The starting design is an 83-residue helical minibinder that lays its third helix across a largely helical face of a HEPN domain-containing protein from Halobacteria, while its first helix meets the target's C-terminal end.

Target: MTSQDLEEALTDAEDAFQRRPEHPEVGLEHVADAAVLQLRKACRLLDAAGFLFDRNGHITVIIEASFVAIERSIQFYVEEKGYDVPGQSHTEVYGLGVRAGLFSRDVADRLRELWRENRSESYYRTGIAGEYRARTTYELATKLHAEVVELTRTRDCLC

Starting binder: DSARIDALLAQYKATAQEYADVADDLIKSGENADAKRKRLDELAKRANKLYKQILNAGKPSFRQKYKLDMIARLYRAFAKEVQ

Co-folded model of the target and the binder:
């Protein structure tokens, strides 16, 4: 691939981010509430990760999707409680969860540390994620998502 | 098998969604309360039967287990509010 091909691909991607989507993701295209949209995005991540898990593949993708689903589930909850979630860093959402009453500071600190440990492992490449880590991370994310659905009584069965 | 569990989950989801809709309407409106409570009783019987059928249909996949837990929690949250 030449540098010309890369520049053209970059331009196309930049253009796509400036346009209204022509074929939006199925299951998201009619969600009017911005907070509910985050919950739906979390649900679709966990559905896809579950699909990959059932095929015994792509352990890293399952773990990354699980962490993003945790963040989006927390974001939904705090926004439903009236907290503003501006363009915060990945770690700030956990503190907002404490302020909104979703979980204790101890739980928030442990979730943040898990996120940091996963990021550290990616940098060194010496950590090989096993099925157990993927399974426990996925189960954590699904339980948090389901708890948020229960606590808010969101009527959208999003998966 | 996996296909049977998927079919049951779809029915369970639809039943739980209708239950939640009727329950929410009863909480907010109060109109036609007797008819709404009768419908909720019918949906609860159906939801409980579907839940048992799913548990007896085999071992769910990770994806199916996630869906089951999510639907069950939604249903139970509304059932608690109207019972």
């Amino acid at each position: 691939m030449t540098s010309q091909d890369l520049e053209e691909a970059l331009t196309d991607a930049e253009d796509a981010f400036q346009r209204r989507p022509e074929h939006p993701e199925v299951g998201l295209e009619h969600v009017a509430d911005a907070a509910v949209l985050q919950l739906r995005k979390a649900c679709r991540l966990l559905d896809a990760a579950g699909f990959l898990f059932d095929r015994n593949g792509h352990i890293t993708v399952i773990i990354e999707a699980s962490f993003v689903a945790i963040e989006r589930s927390i974001q939904f909850y705090v926004e439903e409680k009236g907290y503003d979630v501006p363009g915060q860093s990945h770690t700030e959402v956990y503190g907002l969860g404490v302020r909104a009453g979703l979980f204790s500071r101890d739980v928030a600190d442990r979730l943040r540390e898990l996120w940091r440990e996963n990021r550290s492992e990616s940098y060194y490449r010496t950590g090989i994620a096993g099925e157990y880590r993927a399974r426990t991370t996925y189960e954590l994310a699904t339980k948090l998502h389901a708890e948020v659905v229960e606590l808010t009584r969101t009527r959208d069965c999003l998966c | 098998d996996s296909a049977r569990i998927d079919a049951l989950l779809a029915q369970y989801k639809a039943t739980a969604q209708e239950y939640a809709d009727v329950a929410d309407d009863l909480i907010k409106s109060g109109e036609n309360a007797d008819a709404k409570r009768k419908r909720l009783d019918e949906l609860a019987k159906r939801a409980n039967k579907l839940y048992k059928q799913i548990l007896n249909a085999g071992k769910p996949s990770f994806r199916q287990k996630y869906k089951l837990d999510m639907i069950a929690r939604l249903y139970r949250a509304f059932a608690k509010e109207v019972q």

All structures and effects described here come from computation, with nothing measured experimentally.

The interface involves binder positions 13–24 and 61–81 and target positions 43–54 and 135–159. The binder's Phe62, Tyr66, Met70 and Leu74 form a mostly nonpolar stripe. Around it, binder Arg63 and Arg73 pair with target Asp47 and Glu150, while binder carboxylates meet target Arg153 and Arg155. Each mutant is built on the best design so far, the template.

The first mutant, R73Q+L74N, changes an arginine that bridges to target Glu150 and a leucine lying against Val149, Arg153 and Arg155. It ranks lower. No reliable pose emerges, so contacts cannot explain the loss or apportion it.

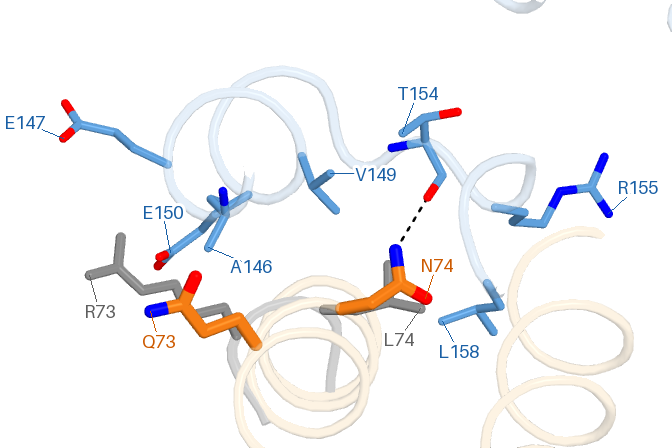
R73Q+L74N near target Val149, Glu150 and Arg155, with old side chains gray, new ones orange and target residues blue. Each close-up shows one of several predicted models, with close polar atoms joined by dashes; only those that persist from model to model count as bonds in the text.

R73H+E81R replaces the salt-bridge partners of target Glu150 and Arg153. The ranking is essentially unchanged. His73 still touches Ala146 and Glu150, and Arg81 brings like charge beside Arg153. Binder Lys80 picks up a bridge to Glu150, which may compensate.

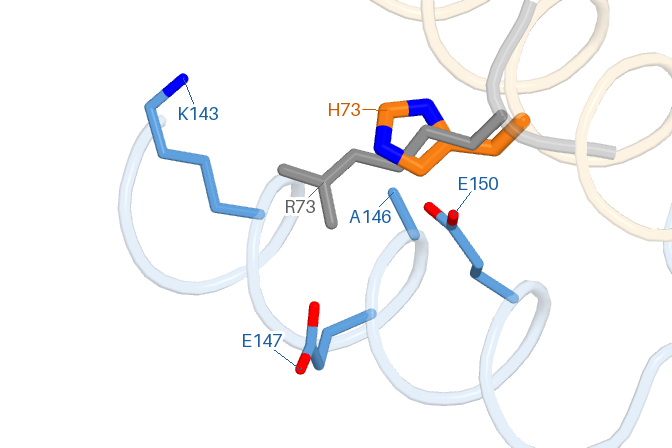
R73H beside target Ala146 and Glu150.

L74F enlarges the leucine resting on target Val149, Arg153 and Arg155. The modelled interface holds level. The ring keeps Val149 and Arg155 and trades Arg153 for Thr154 and Leu158, suggesting room for either hydrophobic shape. Leucine stays.

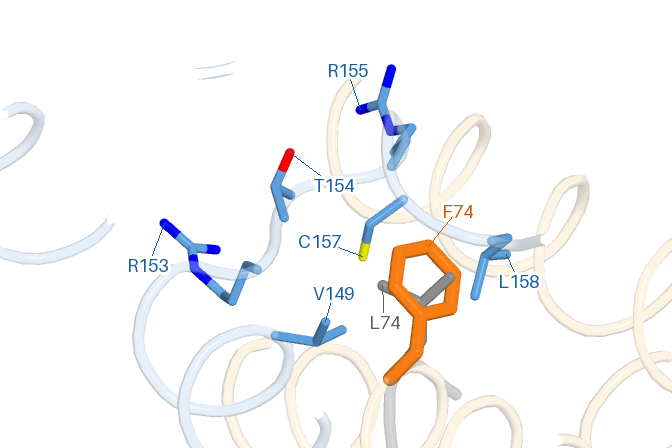
L74F among target Val149, Thr154, Arg155 and Leu158.

A77G removes a methyl group that contacts target Arg153. This mutant outperforms the start by a wide margin in silico and becomes the template. Gly77 itself hardly reaches the target, but binder Phe62 gains Tyr138, Arg63 makes a backbone hydrogen bond to Asp54, and Arg76 meets Glu150. Glycine usually costs helix stability, but here it may let the whole helix settle better.

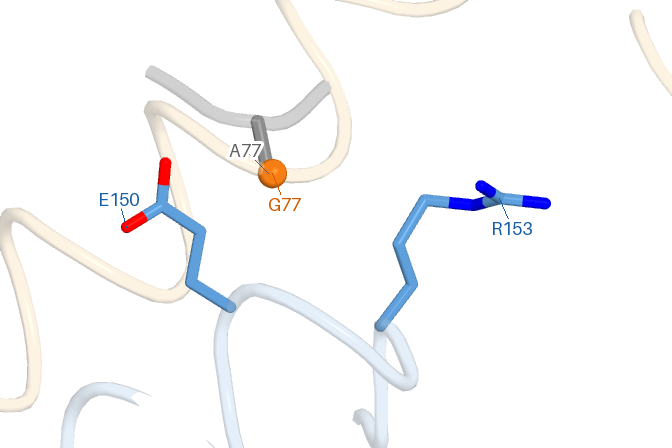
A77G opposite target Glu150 and Arg153.

M70Y puts a ring where methionine touches target Cys43, His145 and Leu158. The modelled interface deteriorates sharply. Tyr70 hydrogen-bonds to His145, while binder Tyr66 loses its own bond to that histidine and its contact with Cys43. The rigid ring probably crowds its neighbor.

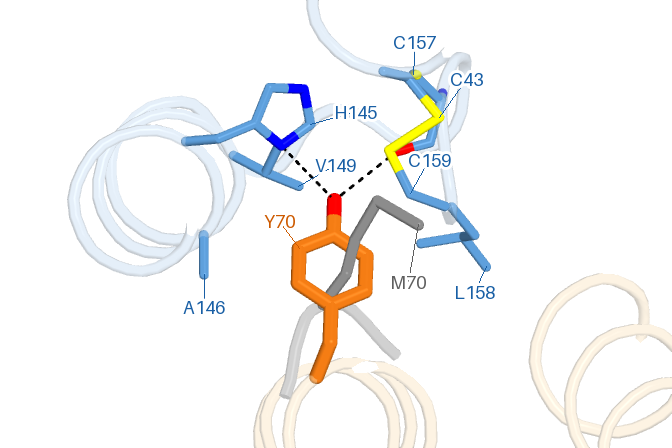
M70Y near target Cys43, His145 and Leu158.

R76W exchanges an arginine paired with target Glu150 for tryptophan. It ranks about the same and is not kept. The indole only grazes Glu150, so this bridge seems dispensable, perhaps because binder Arg73 serves the same carboxylate.

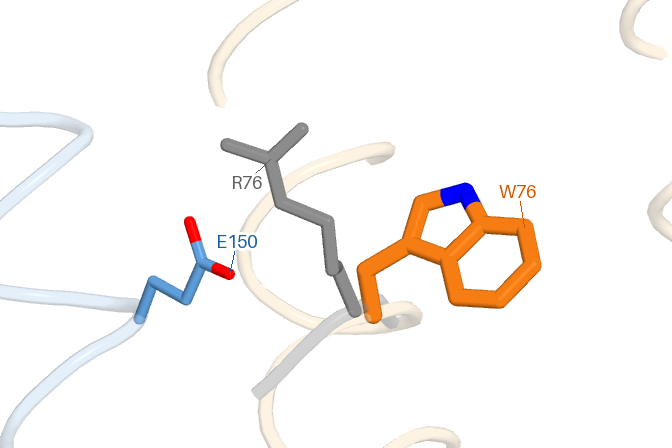
R76W beside target Glu150.

In D21Q+R73V, the old aspartate pairs with target Arg155, and the old arginine lies over Ala146 and Glu147 to pair with Glu150. The combination is computed to be strongly unfavorable. Gln21 scarcely meets Arg155, and Val73 touches Val149 and Glu150 without a charge. Losing salt bridges on both helices is the likely cause, though their shares are unknown.

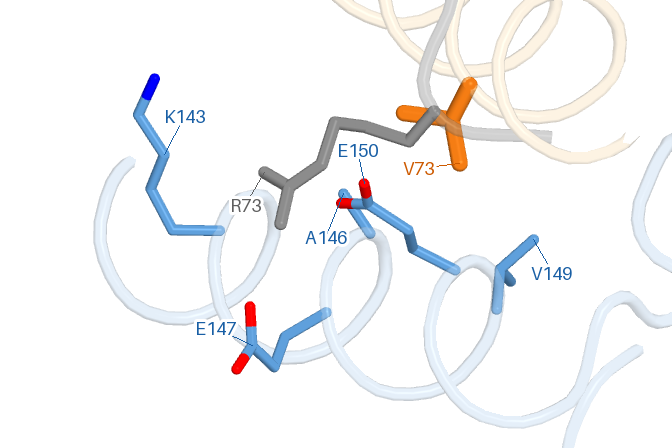
R73V facing target Ala146, Val149 and Glu150.

R63D reverses the charge of a residue that covers target Gly50 and Phe51 and bridges to Asp47. The modelled interaction gets much weaker. Asp63 keeps Gly50 but sits close to Asp47, so repulsion probably compounds the lost packing.

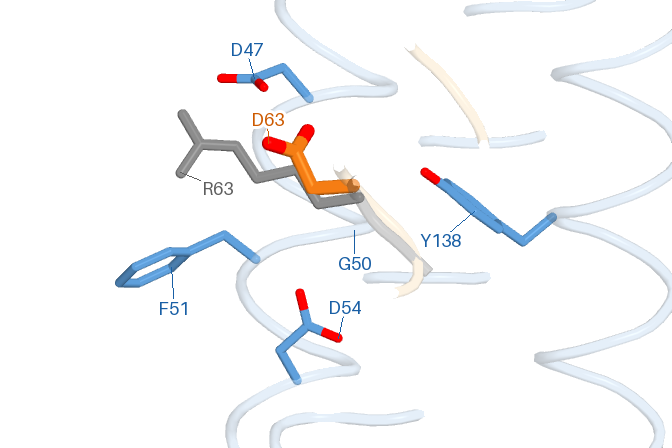
R63D near target Asp47, Gly50 and Phe51.

Q17L+Y66H changes a glutamine that just brushes target Leu158 and a tyrosine that contacts Cys43, Leu46 and Thr142 and hydrogen-bonds to His145. The mutant ranks higher, and both changes enter the template. Leu17 rests against Arg155 and Leu158, while His66 keeps the tyrosine's packing without its hydrogen bond. Added nonpolar contact from helix 1 is a plausible reason, but neither change is tested alone.

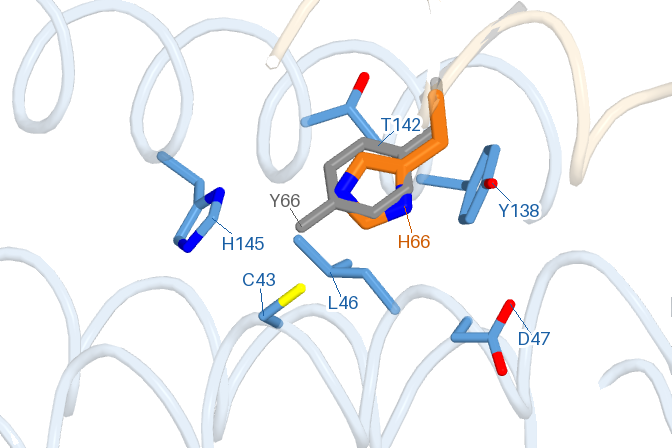
Y66H among target Cys43, Leu46, Thr142 and His145.

S61R+R73D alters the serine hydrogen-bonded to target Asp54 and the arginine paired with Glu150. It underperforms badly in silico. Arg61 touches Asp54 without the hydrogen bond, and Asp73 puts negative charge next to Glu150. That repulsion may well contribute, as may the lost bond.

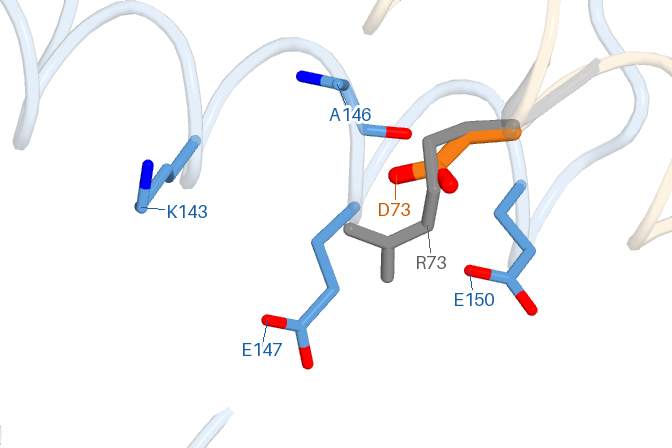
R73D opposite target Ala146, Glu147 and Glu150.

F62L shrinks the side chain seated among target Gly50, Phe53, Arg135 and Tyr138. The modelled interface deteriorates. Leu62 keeps most of these neighbors, but binder residues 61–63 lose their hydrogen bonds to Asp54. The ring apparently holds this end of the helix in register.

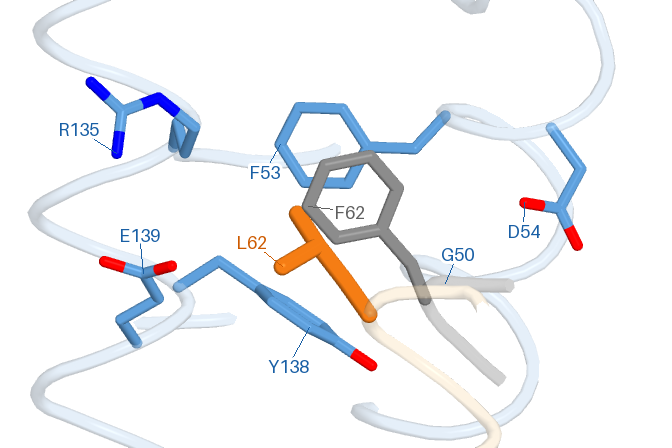
F62L among target Phe53, Asp54, Arg135 and Tyr138.

F78L makes the same substitution where phenylalanine leans on target Arg153. This ranks lower. Leu78 still reaches Arg153, though binder Asp24 loses its packing against Arg155. A flat ring may suit the arginine better than a branched aliphatic group does.

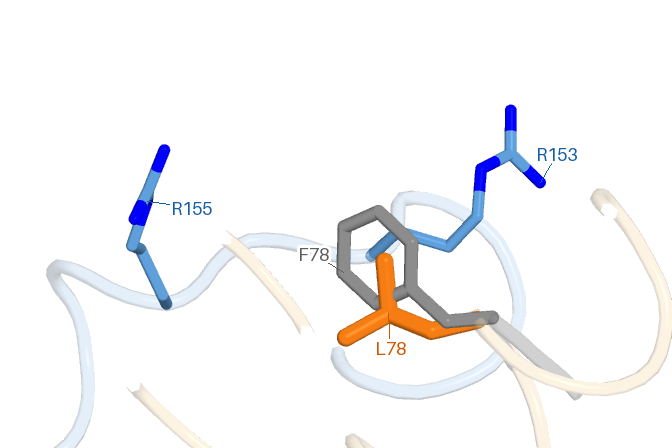
F78L beside target Arg153 and Arg155.

D69L replaces an aspartate in marginal contact with target Ala146. The modelled interface improves, and Leu69 joins the template. It lies against Thr142, Lys143 and Ala146, probably widening the nonpolar stripe over surface the aspartate left unused.

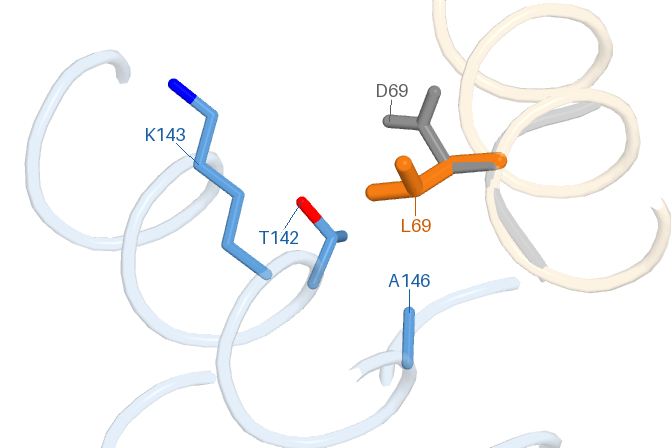
D69L facing target Thr142, Lys143 and Ala146.

F78L returns on this template, where the ring touches both target Arg153 and Arg155. The change is again computed to be unfavorable. Leucine reaches only Arg153, consistent with poorer coverage of the arginine pair.

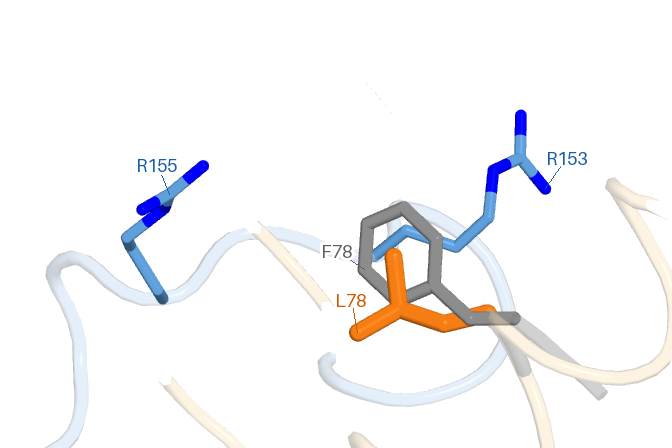
F78L with target Arg153 and Arg155.

L69E+L74G changes the new leucine on target Thr142, Lys143 and Ala146 together with the one on Val149, Arg153, Arg155 and Leu158. The mutant ranks far lower. Glu69 gains a salt bridge to Lys143, but Gly74 makes almost no contact, and binder Glu81 loses its bridge to Arg153. The new ion pair presumably cannot repay so much lost packing.

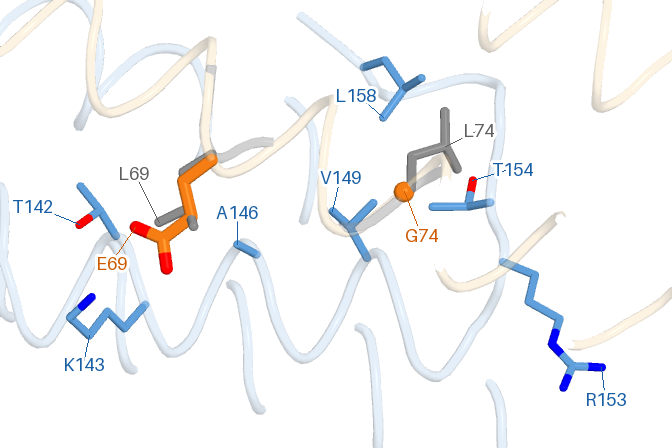
L69E+L74G across target Lys143, Ala146, Val149 and Leu158.

A20Y enlarges an alanine set against target Arg155. The modelled interaction weakens greatly. Tyr20 hydrogen-bonds to the backbone of Arg153, but binder Asp24 loses its bridge to Arg155, suggesting that bulk here disturbs the pairing around that arginine.

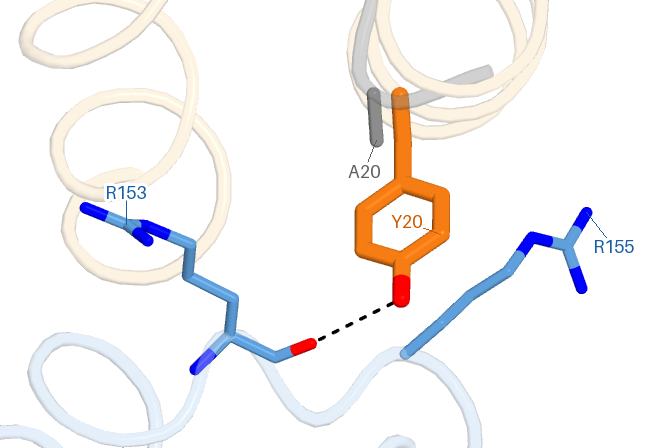
A20Y near target Arg153 and Arg155.

M70A trims the methionine touching target Cys43, His145 and Leu158. The change is computed to be neutral, and methionine stays. Ala70 makes little contact, while binder His66 gains a hydrogen bond to the Cys43 backbone. This position seems to tolerate empty space better than tyrosine's bulk.

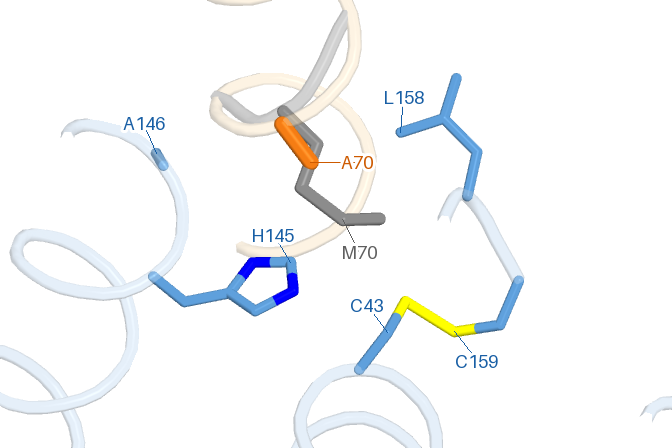
M70A near target Cys43, His145 and Leu158.

F78N puts a small amide in place of the ring on target Arg153 and Arg155. It ranks level with the template, which is retained. Asn78 hydrogen-bonds to Arg153, and binder Asp24 takes over from Glu81 in bridging to that arginine. These polar contacts may replace the ring's contribution in a way leucine cannot.

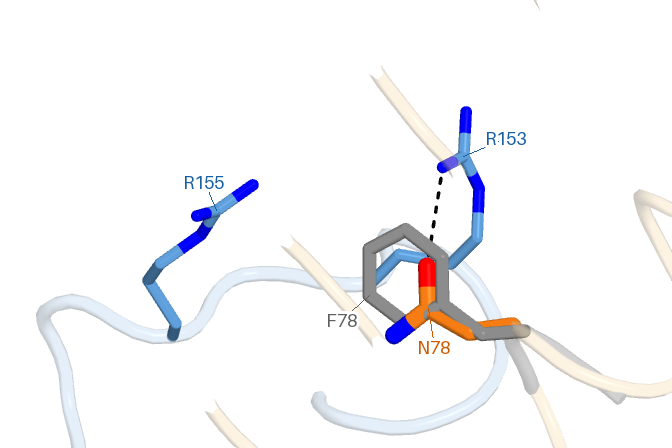
F78N beside target Arg153 and Arg155.

The best design is Q17L+Y66H+D69L+A77G, which ranks far higher than the start and has a confidently predicted interface.

Final binder: DSARIDALLAQYKATALEYADVADDLIKSGENADAKRKRLDELAKRANKLYKQILNAGKPSFRQKHKLLMIARLYRGFAKEVQ

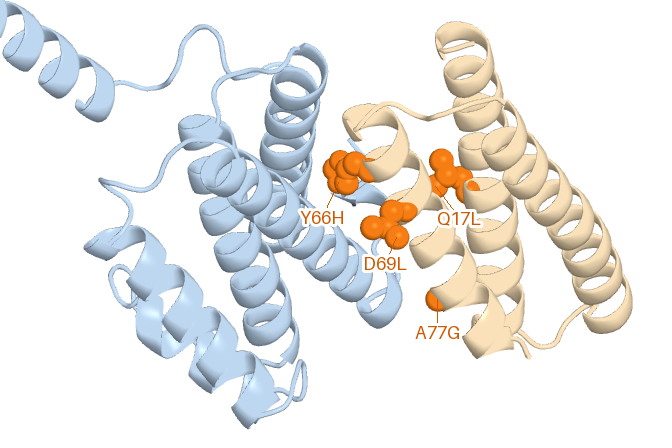
The final complex, with the target pale blue, the binder pale orange and side chains that differ from the start as orange spheres.

Against this target, the predictions favor a helix with a nonpolar stripe bordered by complementary charges. On the binder, that means an aromatic ring at 62 against target Phe53 and Tyr138, leucine at 69 over Thr142 and Ala146, and leucine or phenylalanine at 74 by Val149. Glycine at 77 gives the largest predicted gain, and Leu17 and His66 are favored as a pair. Position 78 is best served by a group that can engage an arginine, with either a ring or a hydrogen-bonding amide preferred to leucine.

For the border, the models favor binder Arg63 facing target Asp47, positive charge near Glu150, and binder Asp21 and Asp24 around Arg155, while the bridge from binder Arg76 appears optional. They disfavor tyrosine's bulk at 20 or 70 and an acid at 63. Judging from paired changes, an acid at 73 and a polar or missing side chain at 74 are also best avoided. A new hydrogen bond or salt bridge is not predicted to help when it costs the contacts around it.